# Substitutions in an antibody Fv against an HTH arsR-type domain

The target was an HTH arsR-type domain-containing protein.

Target sequence: MDMNYNKYDEDAEMLKALAHPVRLCIVNGLLGKGTCNVSFMQNCLGMPQSTVSQHLQKLRVAGIVKGERTGTEITYSVCNPKVEKILEILNT

Starting Fv, numbered sequentially along each chain: VH: EVQLVQSGAEVKKPGASVKVSCKASGYNITYHVLHWVRQAPGQGLEWIGYINIYYSYTTYRRKFQGRVTMTADTSTSTVYMELSSLRSEDTAVYYCARMYNHFIPGSDDYWGQGTLVTVSS VL: DVQVTQSPSSLSASVGDRVTITCRSSQSVLYHQGIYLLSWYLHKPGKAPQLLIYEASTRASGVPDRFSGSGSGTDFTLTISSLQPEDFATYYCQQFQDNTITFGQGTKVEIK

The two are predicted to dock like this:
Amino acid sequence: MDMNYNKYDEDAEMLKALAHPVRLCIVNGLLGKGTCNVSFMQNCLGMPQSTVSQHLQKLRVAGIVKGERTGTEITYSVCNPKVEKILEILNT
Amino acid sequence: EVQLVQSGAEVKKPGASVKVSCKASGYNITYHVLHWVRQAPGQGLEWIGYINIYYSYTTYRRKFQGRVTMTADTSTSTVYMELSSLRSEDTAVYYCARMYNHFIPGSDDYWGQGTLVTVSS
Amino acid sequence: DVQVTQSPSSLSASVGDRVTITCRSSQSVLYHQGIYLLSWYLHKPGKAPQLLIYEASTRASGVPDRFSGSGSGTDFTLTISSLQPEDFATYYCQQFQDNTITFGQGTKVEIK
């Protein structure tokens, strides 16, 4: 493809996924906790499980978080080094 | 500084409703859950429910389901709890609280001063 | 619904005494990586409840070292190592589970 815009696709999708106050909150909380499961996040954030899961799915599709199954639950962690640095800057 | 200031004492008759307000300052109520807790004379603390304003999501203890409604007015930074079909057992001090959030770094616990609601004939 | 039972319901103690209060939940307290969603509150008449311990064992800001929390699973303990005059109050454990909060029935600590 001759269009040089497409080299920014991955970073643009990552930034779109971060551009939401709840998703920034989730990412910042996961960075602080290391990992966390949906039930813990749901209770602490005071929102429906389906809402937390939808946000996690958007973050996962954008390569920001990953889920790992441990028994009957899935734990999430931040898996994007650029996102870690972005959140560090936003927290200054 | 975070502060929660509640409305004044109320005297109501059985069957009436009461609406207690909780005015917040020092933070944006949209992004924090606010809880309501009461204590009847000679009794322990009893959680009523919470409101998440951002998602318009409320959760109430089962015994209050159908009698309690929590709402917010973000323009005045005020949360309301309305309890209907009042009984003498609803006589209590009612508190609003922004409770410690275990997921959010730097979280803390803030309580209103309490509102006495007396239900008597 | 979760049931939370404290023991004892009340106790009499003197300044300087070591006080131990237990909290037992009917369901395992929500847990992630060493963090239990269990808290301890102090409550005096005419004042708002005060958070003492969160995450089972972490002291809230400004809470003196004499207060400590421990426990796991369904059984938790608040300890006051050397009771002070300002510590005469009612103590509550609190569990956050299934989007609801349950307080224990309370433990009243009275001066002997």
């Amino acid at each position: 493809m001759d269009m040089n815009y497409n080299k920014y696709d991955e970073d643009a999708e990552m930034l779109k996924a971060l551009a939401h106050p709840v998703r920034l909150c989730i990412v910042n909380g996961l960075l602080g906790k290391g990992t966390c499961n949906v039930s813990f996040m749901q209770n602490c954030l005071g929102m429906p499980q389906s809402t937390v899961s939808q946000h996690l799915q958007k973050l996962r599709v954008a390569g920001i978080v990953k889920g790992e199954r441990t028994g009957t639950e899935i734990t999430y962690s931040v898996c994007n080094p650029k996102v870690e640095k972005i959140l560090e800057i936003l927290n200054t | 500084e975070v502060q929660l200031v509640q409305s004044g004492a109320e005297v109501k008759k059985p069957g009436a409703s009461v609406k207690v307000s909780c005015k917040a300052s020092g933070y944006n109520i949209t992004y924090h859950v606010l809880h309501w807790v009461r204590q009847a004379p000679g009794q322990g603390l009893e959680w009523i429910g919470y409101i998440n304003i951002y998602y318009s999501y409320t959760t109430y203890r089962r015994k209050f389901q159908g009698r309690v409604t929590m709402t917010a007015d973000t323009s005045t930074s005020t949360v309301y709890m309305e309890l209907s079909s009042l009984r003498s057992e609803d006589t209590a001090v009612y508190y609003c609280a922004r409770m410690y959030n275990h997921f959010i770094p730097g979280s803390d616990d803030y309580w209103g001063q309490g509102t006495l609601v007396t239900v008597s004939s | 619904d979760v049931q939370v039972t404290q023991s004892p319901s009340s106790l009499s103690a003197s300044v300087g005494d070591r006080v131990t209060i237990t909290c037992r939940s009917s369901q395992s307290v929500l847990y992630h990586q060493g963090i239990y969603l269990l808290s301890w509150y102090l409550h005096k008449p005419g004042k708002a409840p005060q958070l003492l311990i969160y995450e089972a064992s972490t002291r809230a800001s400004g809470v003196p070292d004499r207060f400590s929390g421990s426990g796991s699973g369904t059984d938790f303990t608040l300890t006051i190592s050397s009771l002070q005059p300002e510590d005469f109050a009612t103590y509550y454990c609190q569990q956050f589970q299934d989007n609801t909060i349950t307080f224990g029935q309370g433990t009243k600590v009275e001066i002997k």

All structures and binding outcomes here were predicted by computer, and none was measured.

## CDR-H2 and the light-chain loops near target N43

The first mutant carried heavy-chain Y54->H, in CDR-H2, and was predicted to bind far worse than the starting sequence. The tyrosine had rested against target H20, P21 and V22, where a loop runs into a helix, and had formed a hydrogen bond with H20. The histidine could not be placed reliably, so its contacts were unknown. Its smaller, more polar ring may have been a poor cover for the nonpolar proline and valine. The starting Fv remained the parent sequence.

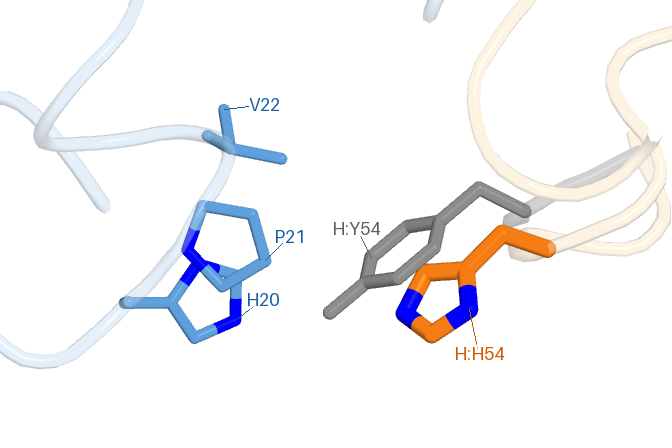
Heavy-chain Y54->H, with the old side chain in gray, the new one in orange, and target H20, P21 and V22 in blue. Only one of the repeated predictions is pictured each time, with dashes for its possible hydrogen bonds; the discussion ignores those that don't recur across predictions.

Light-chain D98->S, in CDR-L3, left predicted binding about the same. Both aspartate and serine formed a hydrogen bond to target N43 through their own backbone. A main-chain bond can survive a change of side chain, which probably explained why removing the negative charge mattered so little. The parent sequence kept its aspartate.

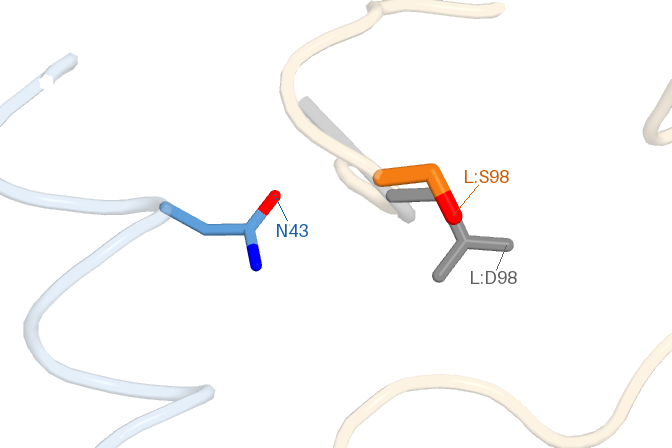
Light-chain D98->S beside target N43.

In CDR-L1, light-chain L30->F was predicted to stabilize the complex. Leucine had touched target N43, whereas phenylalanine lay against S39 and F40 in the same helix. Nearby, light-chain H32 exchanged its hydrogen bonds to target T35 for bonds to the side chain and backbone of target N37. Target F40 also gained contact with heavy-chain F103 and lost it with heavy-chain H102. The new aromatic ring plausibly suited the neighboring target phenylalanine, although the surrounding rearrangement could have contributed as well. This mutant became the parent sequence.

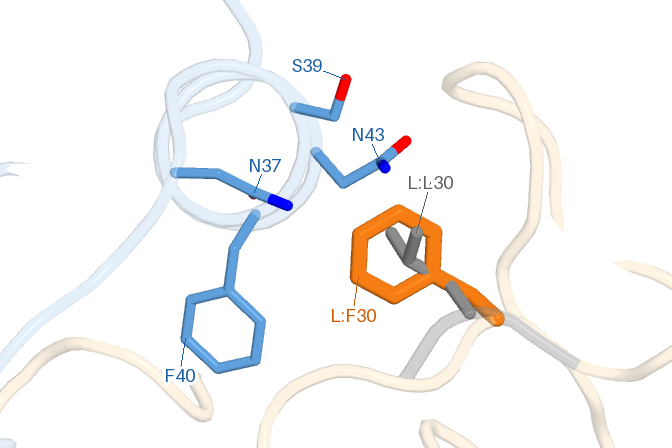
Light-chain L30->F with target N37, S39, F40 and N43.

The next mutant combined heavy-chain Y54->N and Y55->H in CDR-H2, and gave a large predicted loss. At heavy-chain position 54, tyrosine had covered target H20, P21 and V22, but asparagine only grazed V22. At heavy-chain position 55, histidine still lay against target V22, M47 and T51, but lacked the hydrogen bond that tyrosine had made to the target's H55. Reduced nonpolar coverage and the missing bond were both plausible costs, and their shares could not be separated. Both tyrosines were retained.

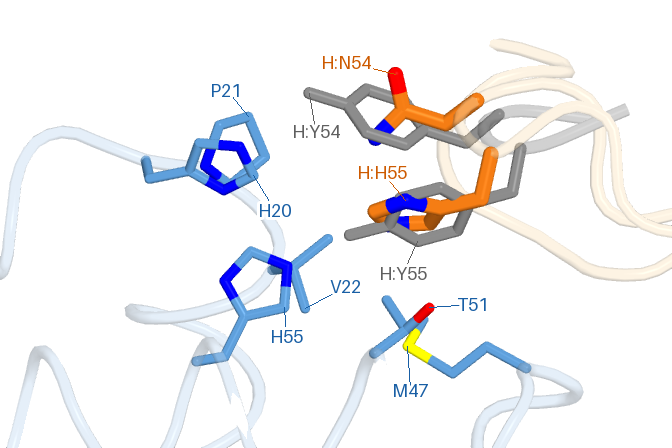
Heavy-chain Y54->N and Y55->H with target H20, P21, V22, M47, T51 and H55.

Light-chain L37->F, in CDR-L1, was predicted to destabilize the complex. In the parent sequence, leucine touched target F40. Phenylalanine kept that contact and extended to target N43 and C44, while heavy-chain H102 regained contact with F40. The contacts alone did not explain the loss. A bulky, rigid ring may have crowded this part of the interface, since touching more residues need not mean fitting them better. Leucine stayed in place.

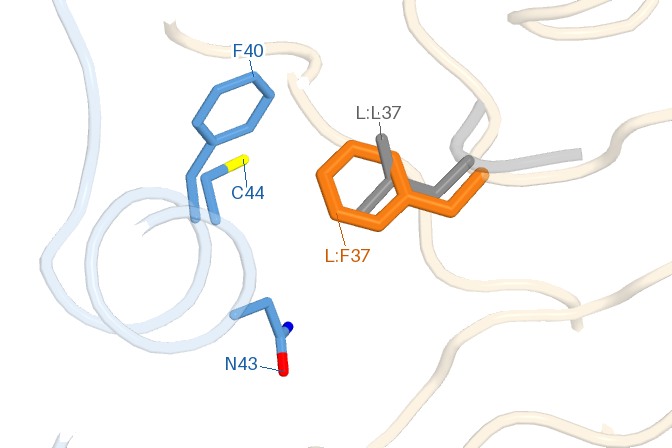
Light-chain L37->F with target F40, N43 and C44.

## Polar contacts with target T35, N37 and C44

Predicted binding was essentially unchanged by light-chain Q33->S, also in CDR-L1. Glutamine had formed a hydrogen bond with T35 in a target loop, and the shorter serine made no lasting contact with the target. That bond therefore seemed to contribute little, as can happen when water satisfies the same polar groups equally well. The substitution was not carried forward.

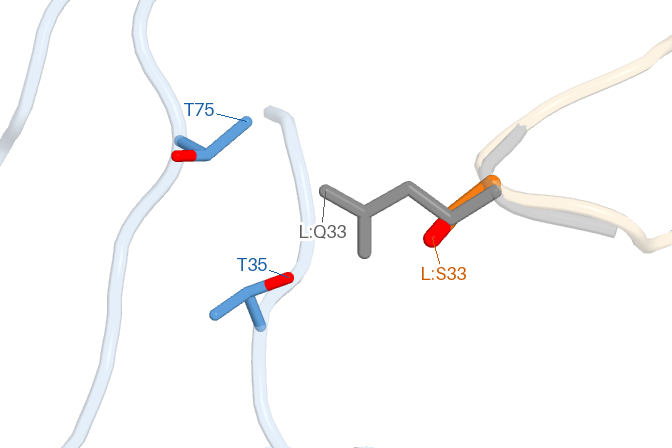
Light-chain Q33->S with target T35 and T75.

Heavy-chain N101->Y, in CDR-H3, was predicted to destabilize the complex greatly. Asparagine had sat against target C44 and formed a hydrogen bond to its backbone near the end of a helix. No dependable arrangement emerged for the tyrosine. A bond to the target backbone demands a particular reach and angle, which a short amide could supply and a long aromatic side chain probably could not. The parent sequence kept its asparagine.

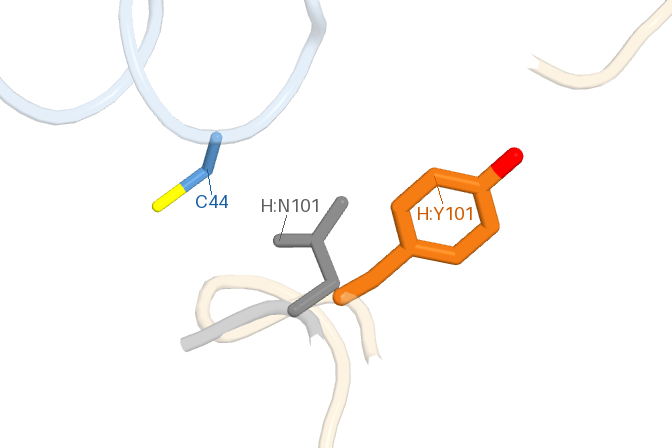
Heavy-chain N101->Y beside target C44.

A mutant pairing heavy-chain N101->R with light-chain H32->L was also predicted to bind far worse. In the parent sequence, heavy-chain N101 bonded to the backbone of target C44. Light-chain H32, in CDR-L1, touched target C36 and N37 and formed hydrogen bonds with both the backbone and side chain of N37. The positions of both new residues were uncertain. Arginine is much longer than asparagine and carries a charge, while a leucine side chain cannot form hydrogen bonds, so either could have been harmful. The result fitted a need for a compact residue at heavy-chain position 101 without proving it. Neither substitution was kept.

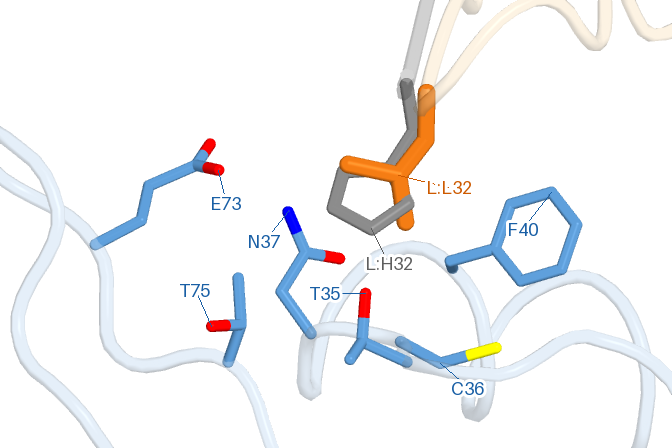
Light-chain H32->L with target T35, C36, N37, F40, E73 and T75.

## The target helix around N43 and its flanking segments

Heavy-chain Y57->I in CDR-H2, together with light-chain Q33->N in CDR-L1, produced a predicted gain. The tyrosine had spread across target loop residues G46, M47 and P48, whereas isoleucine touched only P48. The light-chain asparagine preserved the hydrogen bond to target T35 with a shorter side chain. In CDR-H3, heavy-chain H102 came into contact with target F40, and heavy-chain P105 with target G29.

A compact aliphatic group is a reasonable partner for a proline ring, and the smaller side chains may have let the Fv settle more closely. Neither substitution was tested alone, so the gain belonged to the pair. Both entered the parent sequence.

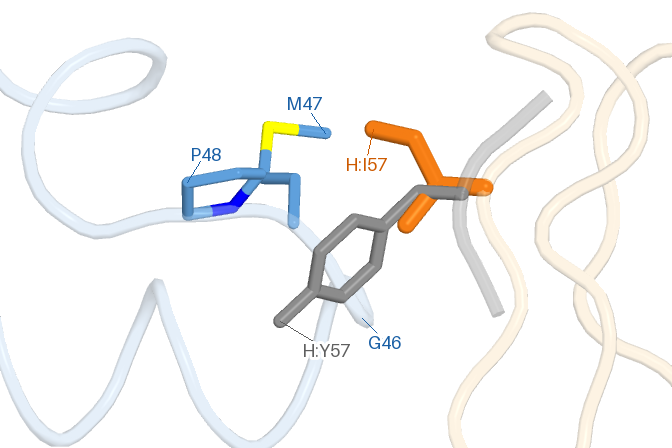
Heavy-chain Y57->I with target G46, M47 and P48.

Light-chain L37->K and F96->M, in CDR-L1 and CDR-L3 respectively, together brought a large predicted loss. Lysine kept leucine's contact with target F40, added a hydrogen bond to its backbone and reached target C44. Methionine only brushed target N43, against which phenylalanine had rested, and light-chain D98 lost its backbone hydrogen bond to N43. Placing a charge beside the nonpolar F40 and C44 may have cost more than the new bond returned, although the looser hold on N43 offered another explanation. The parent sequence was left as it was.

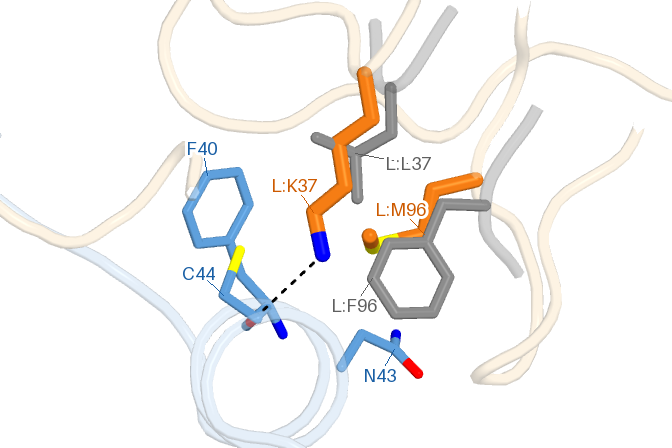
Light-chain L37->K and F96->M with target F40, N43 and C44.

Light-chain F96->G, made alone, was predicted to be roughly neutral. Glycine had only marginal contact with target N43. Elsewhere, light-chain N33 gained a hydrogen bond to the backbone of target T35, and heavy-chain H102 lost contact with target F40. The aromatic ring thus appeared dispensable. This pointed toward the lysine as the greater problem in the preceding mutant, though methionine itself was not tested separately. Glycine was not adopted.

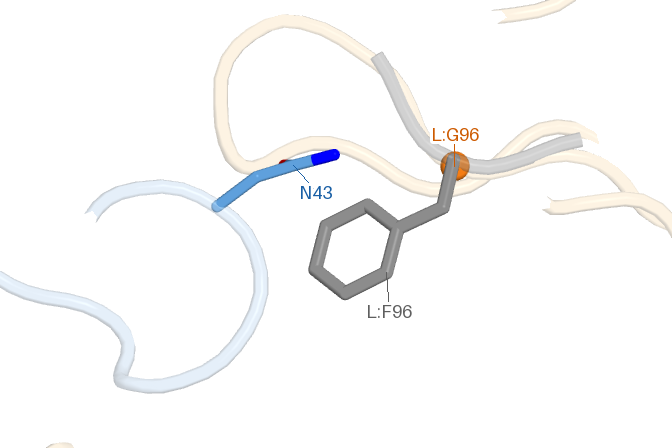
Light-chain F96->G beside target N43.

With light-chain I35->E, in CDR-L1, the Fv was predicted to bind about as well as the parent sequence. Isoleucine had leaned on target K33 and F40, and glutamate replaced those contacts with a salt bridge to K33. Several other residues adjusted. Light-chain F30 traded target S39 for N43, light-chain N33 gained a hydrogen bond to the backbone of target K33, and heavy-chain N52 came against target G46. Meanwhile, heavy-chain H102 lost contact with target F40, and light-chain H32 lost its bond to the side chain of target N37. The gains and losses apparently balanced, and isoleucine was retained.

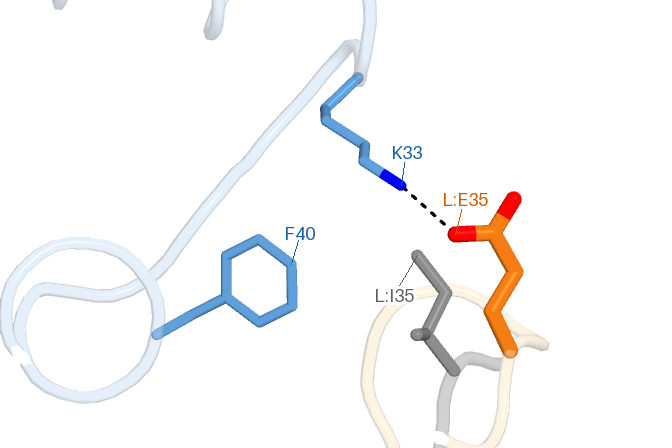
Light-chain I35->E with target K33 and F40.

The light-chain F96->L mutant was predicted to bind better. Leucine rested against target N43 as phenylalanine had, and heavy-chain H102 gained a contact with target C44. Taken with the neutral glycine result, this suggested that the ring's useful contact had been offset by its bulk. A medium-sized branched side chain may have kept the contact while giving its neighbors room, whereas the flexible methionine, in its double mutant, had scarcely reached N43. Leucine was carried into the parent sequence.

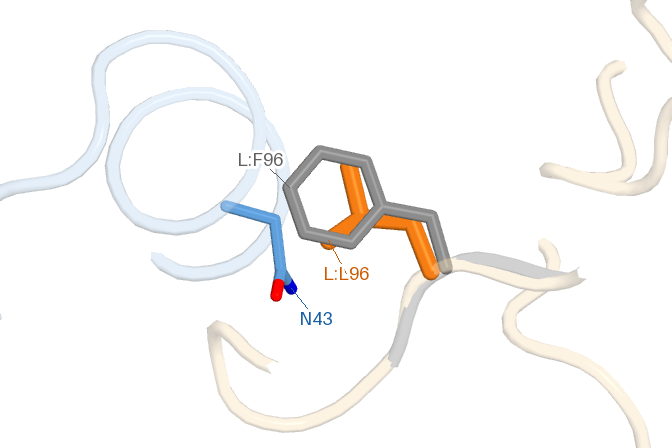
Light-chain F96->L beside target N43.

## CDR-H3 and CDR-L2 against the target helices

Heavy-chain F103->L, in CDR-H3, led to a large predicted loss. Phenylalanine had nestled among target I26, G29, L30, C36, F40, M41, C44 and L45, a largely hydrophobic surface formed by two helices and the loop between them. Leucine kept most of these contacts and added target C25, but no longer reached L30 or C36. Heavy-chain I104 also picked up target C25 and light-chain L37 picked up target N43, while heavy-chain P105 lost target N28. Hydrophobic character alone seemed insufficient here, and the length and flat face of the ring were probably needed to fill the space. Phenylalanine was kept.

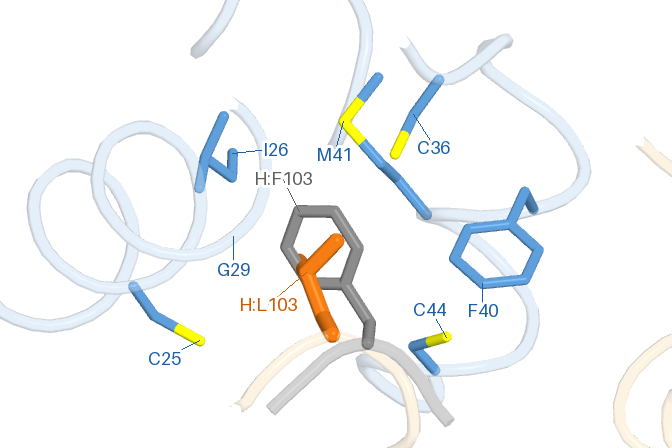
Heavy-chain F103->L with target C25, I26, G29, C36, F40, M41 and C44.

Light-chain E55->W, in CDR-L2, was predicted to destabilize the complex severely. Glutamate had formed a salt bridge with target K33. Tryptophan lay against that lysine but could not balance its charge, and heavy-chain H102 lost contact with target F40. Loss of the charge pair was a likely cause, possibly compounded by the size of the indole ring. The parent sequence kept its glutamate.

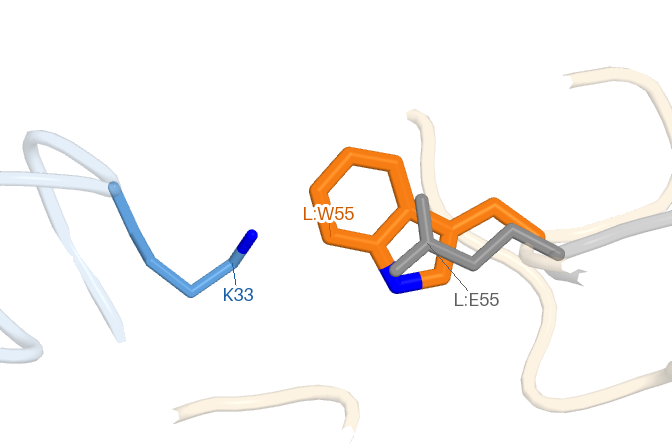
Light-chain E55->W beside target K33.

## The interface as a whole

The best design carried heavy-chain Y57->I and light-chain L30->F, Q33->N and F96->L. It was predicted to bind far better than the starting Fv, and its interface was modelled with confidence.

Final sequence: VH: EVQLVQSGAEVKKPGASVKVSCKASGYNITYHVLHWVRQAPGQGLEWIGYINIYYSITTYRRKFQGRVTMTADTSTSTVYMELSSLRSEDTAVYYCARMYNHFIPGSDDYWGQGTLVTVSS VL: DVQVTQSPSSLSASVGDRVTITCRSSQSVFYHNGIYLLSWYLHKPGKAPQLLIYEASTRASGVPDRFSGSGSGTDFTLTISSLQPEDFATYYCQQLQDNTITFGQGTKVEIK

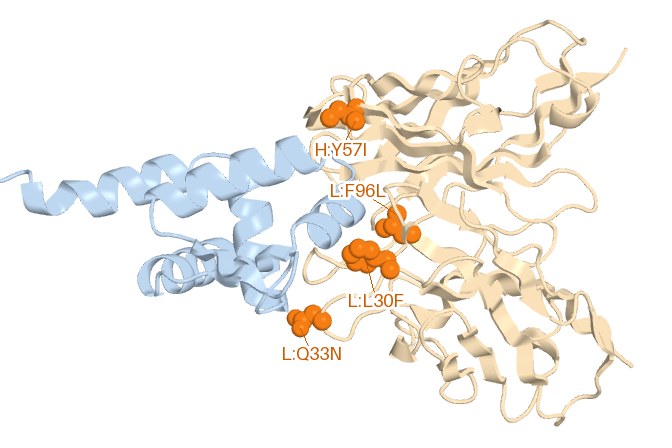
The final complex, with the target in pale blue, the Fv in pale orange, and the side chains that differ from the start as orange spheres.

On the heavy chain, the predictions favored large aromatic side chains over the target's nonpolar patches. Heavy-chain F103 occupied the surface between the helices, and heavy-chain Y54 covered target H20, P21 and V22. Heavy-chain Y55 lay alongside and bonded to target H55, although its contribution was never isolated. A short amide at heavy-chain position 101 suited the backbone of target C44.

On the light chain, they favored an acidic residue at position 55 opposite target K33, an aromatic ring at position 30 against target S39 and F40, and leucines at positions 37 and 96 against target F40 and N43. Light-chain N33 and heavy-chain I57 were favored as a pair. Light-chain H32 supplied hydrogen bonds to target N37, but was changed only in a double mutant. There was more freedom at light-chain positions 33 and 98, which tolerated serine, and at 35, which tolerated glutamate.

The predictions argued against shrinking the rings at heavy-chain positions 54 and 103, placing a long or bulky residue at heavy-chain position 101, and trading the light-chain E55 salt bridge for a large aromatic group. At light-chain position 37, they disfavored added bulk and probably a positive charge, even though both brought more contact with the target.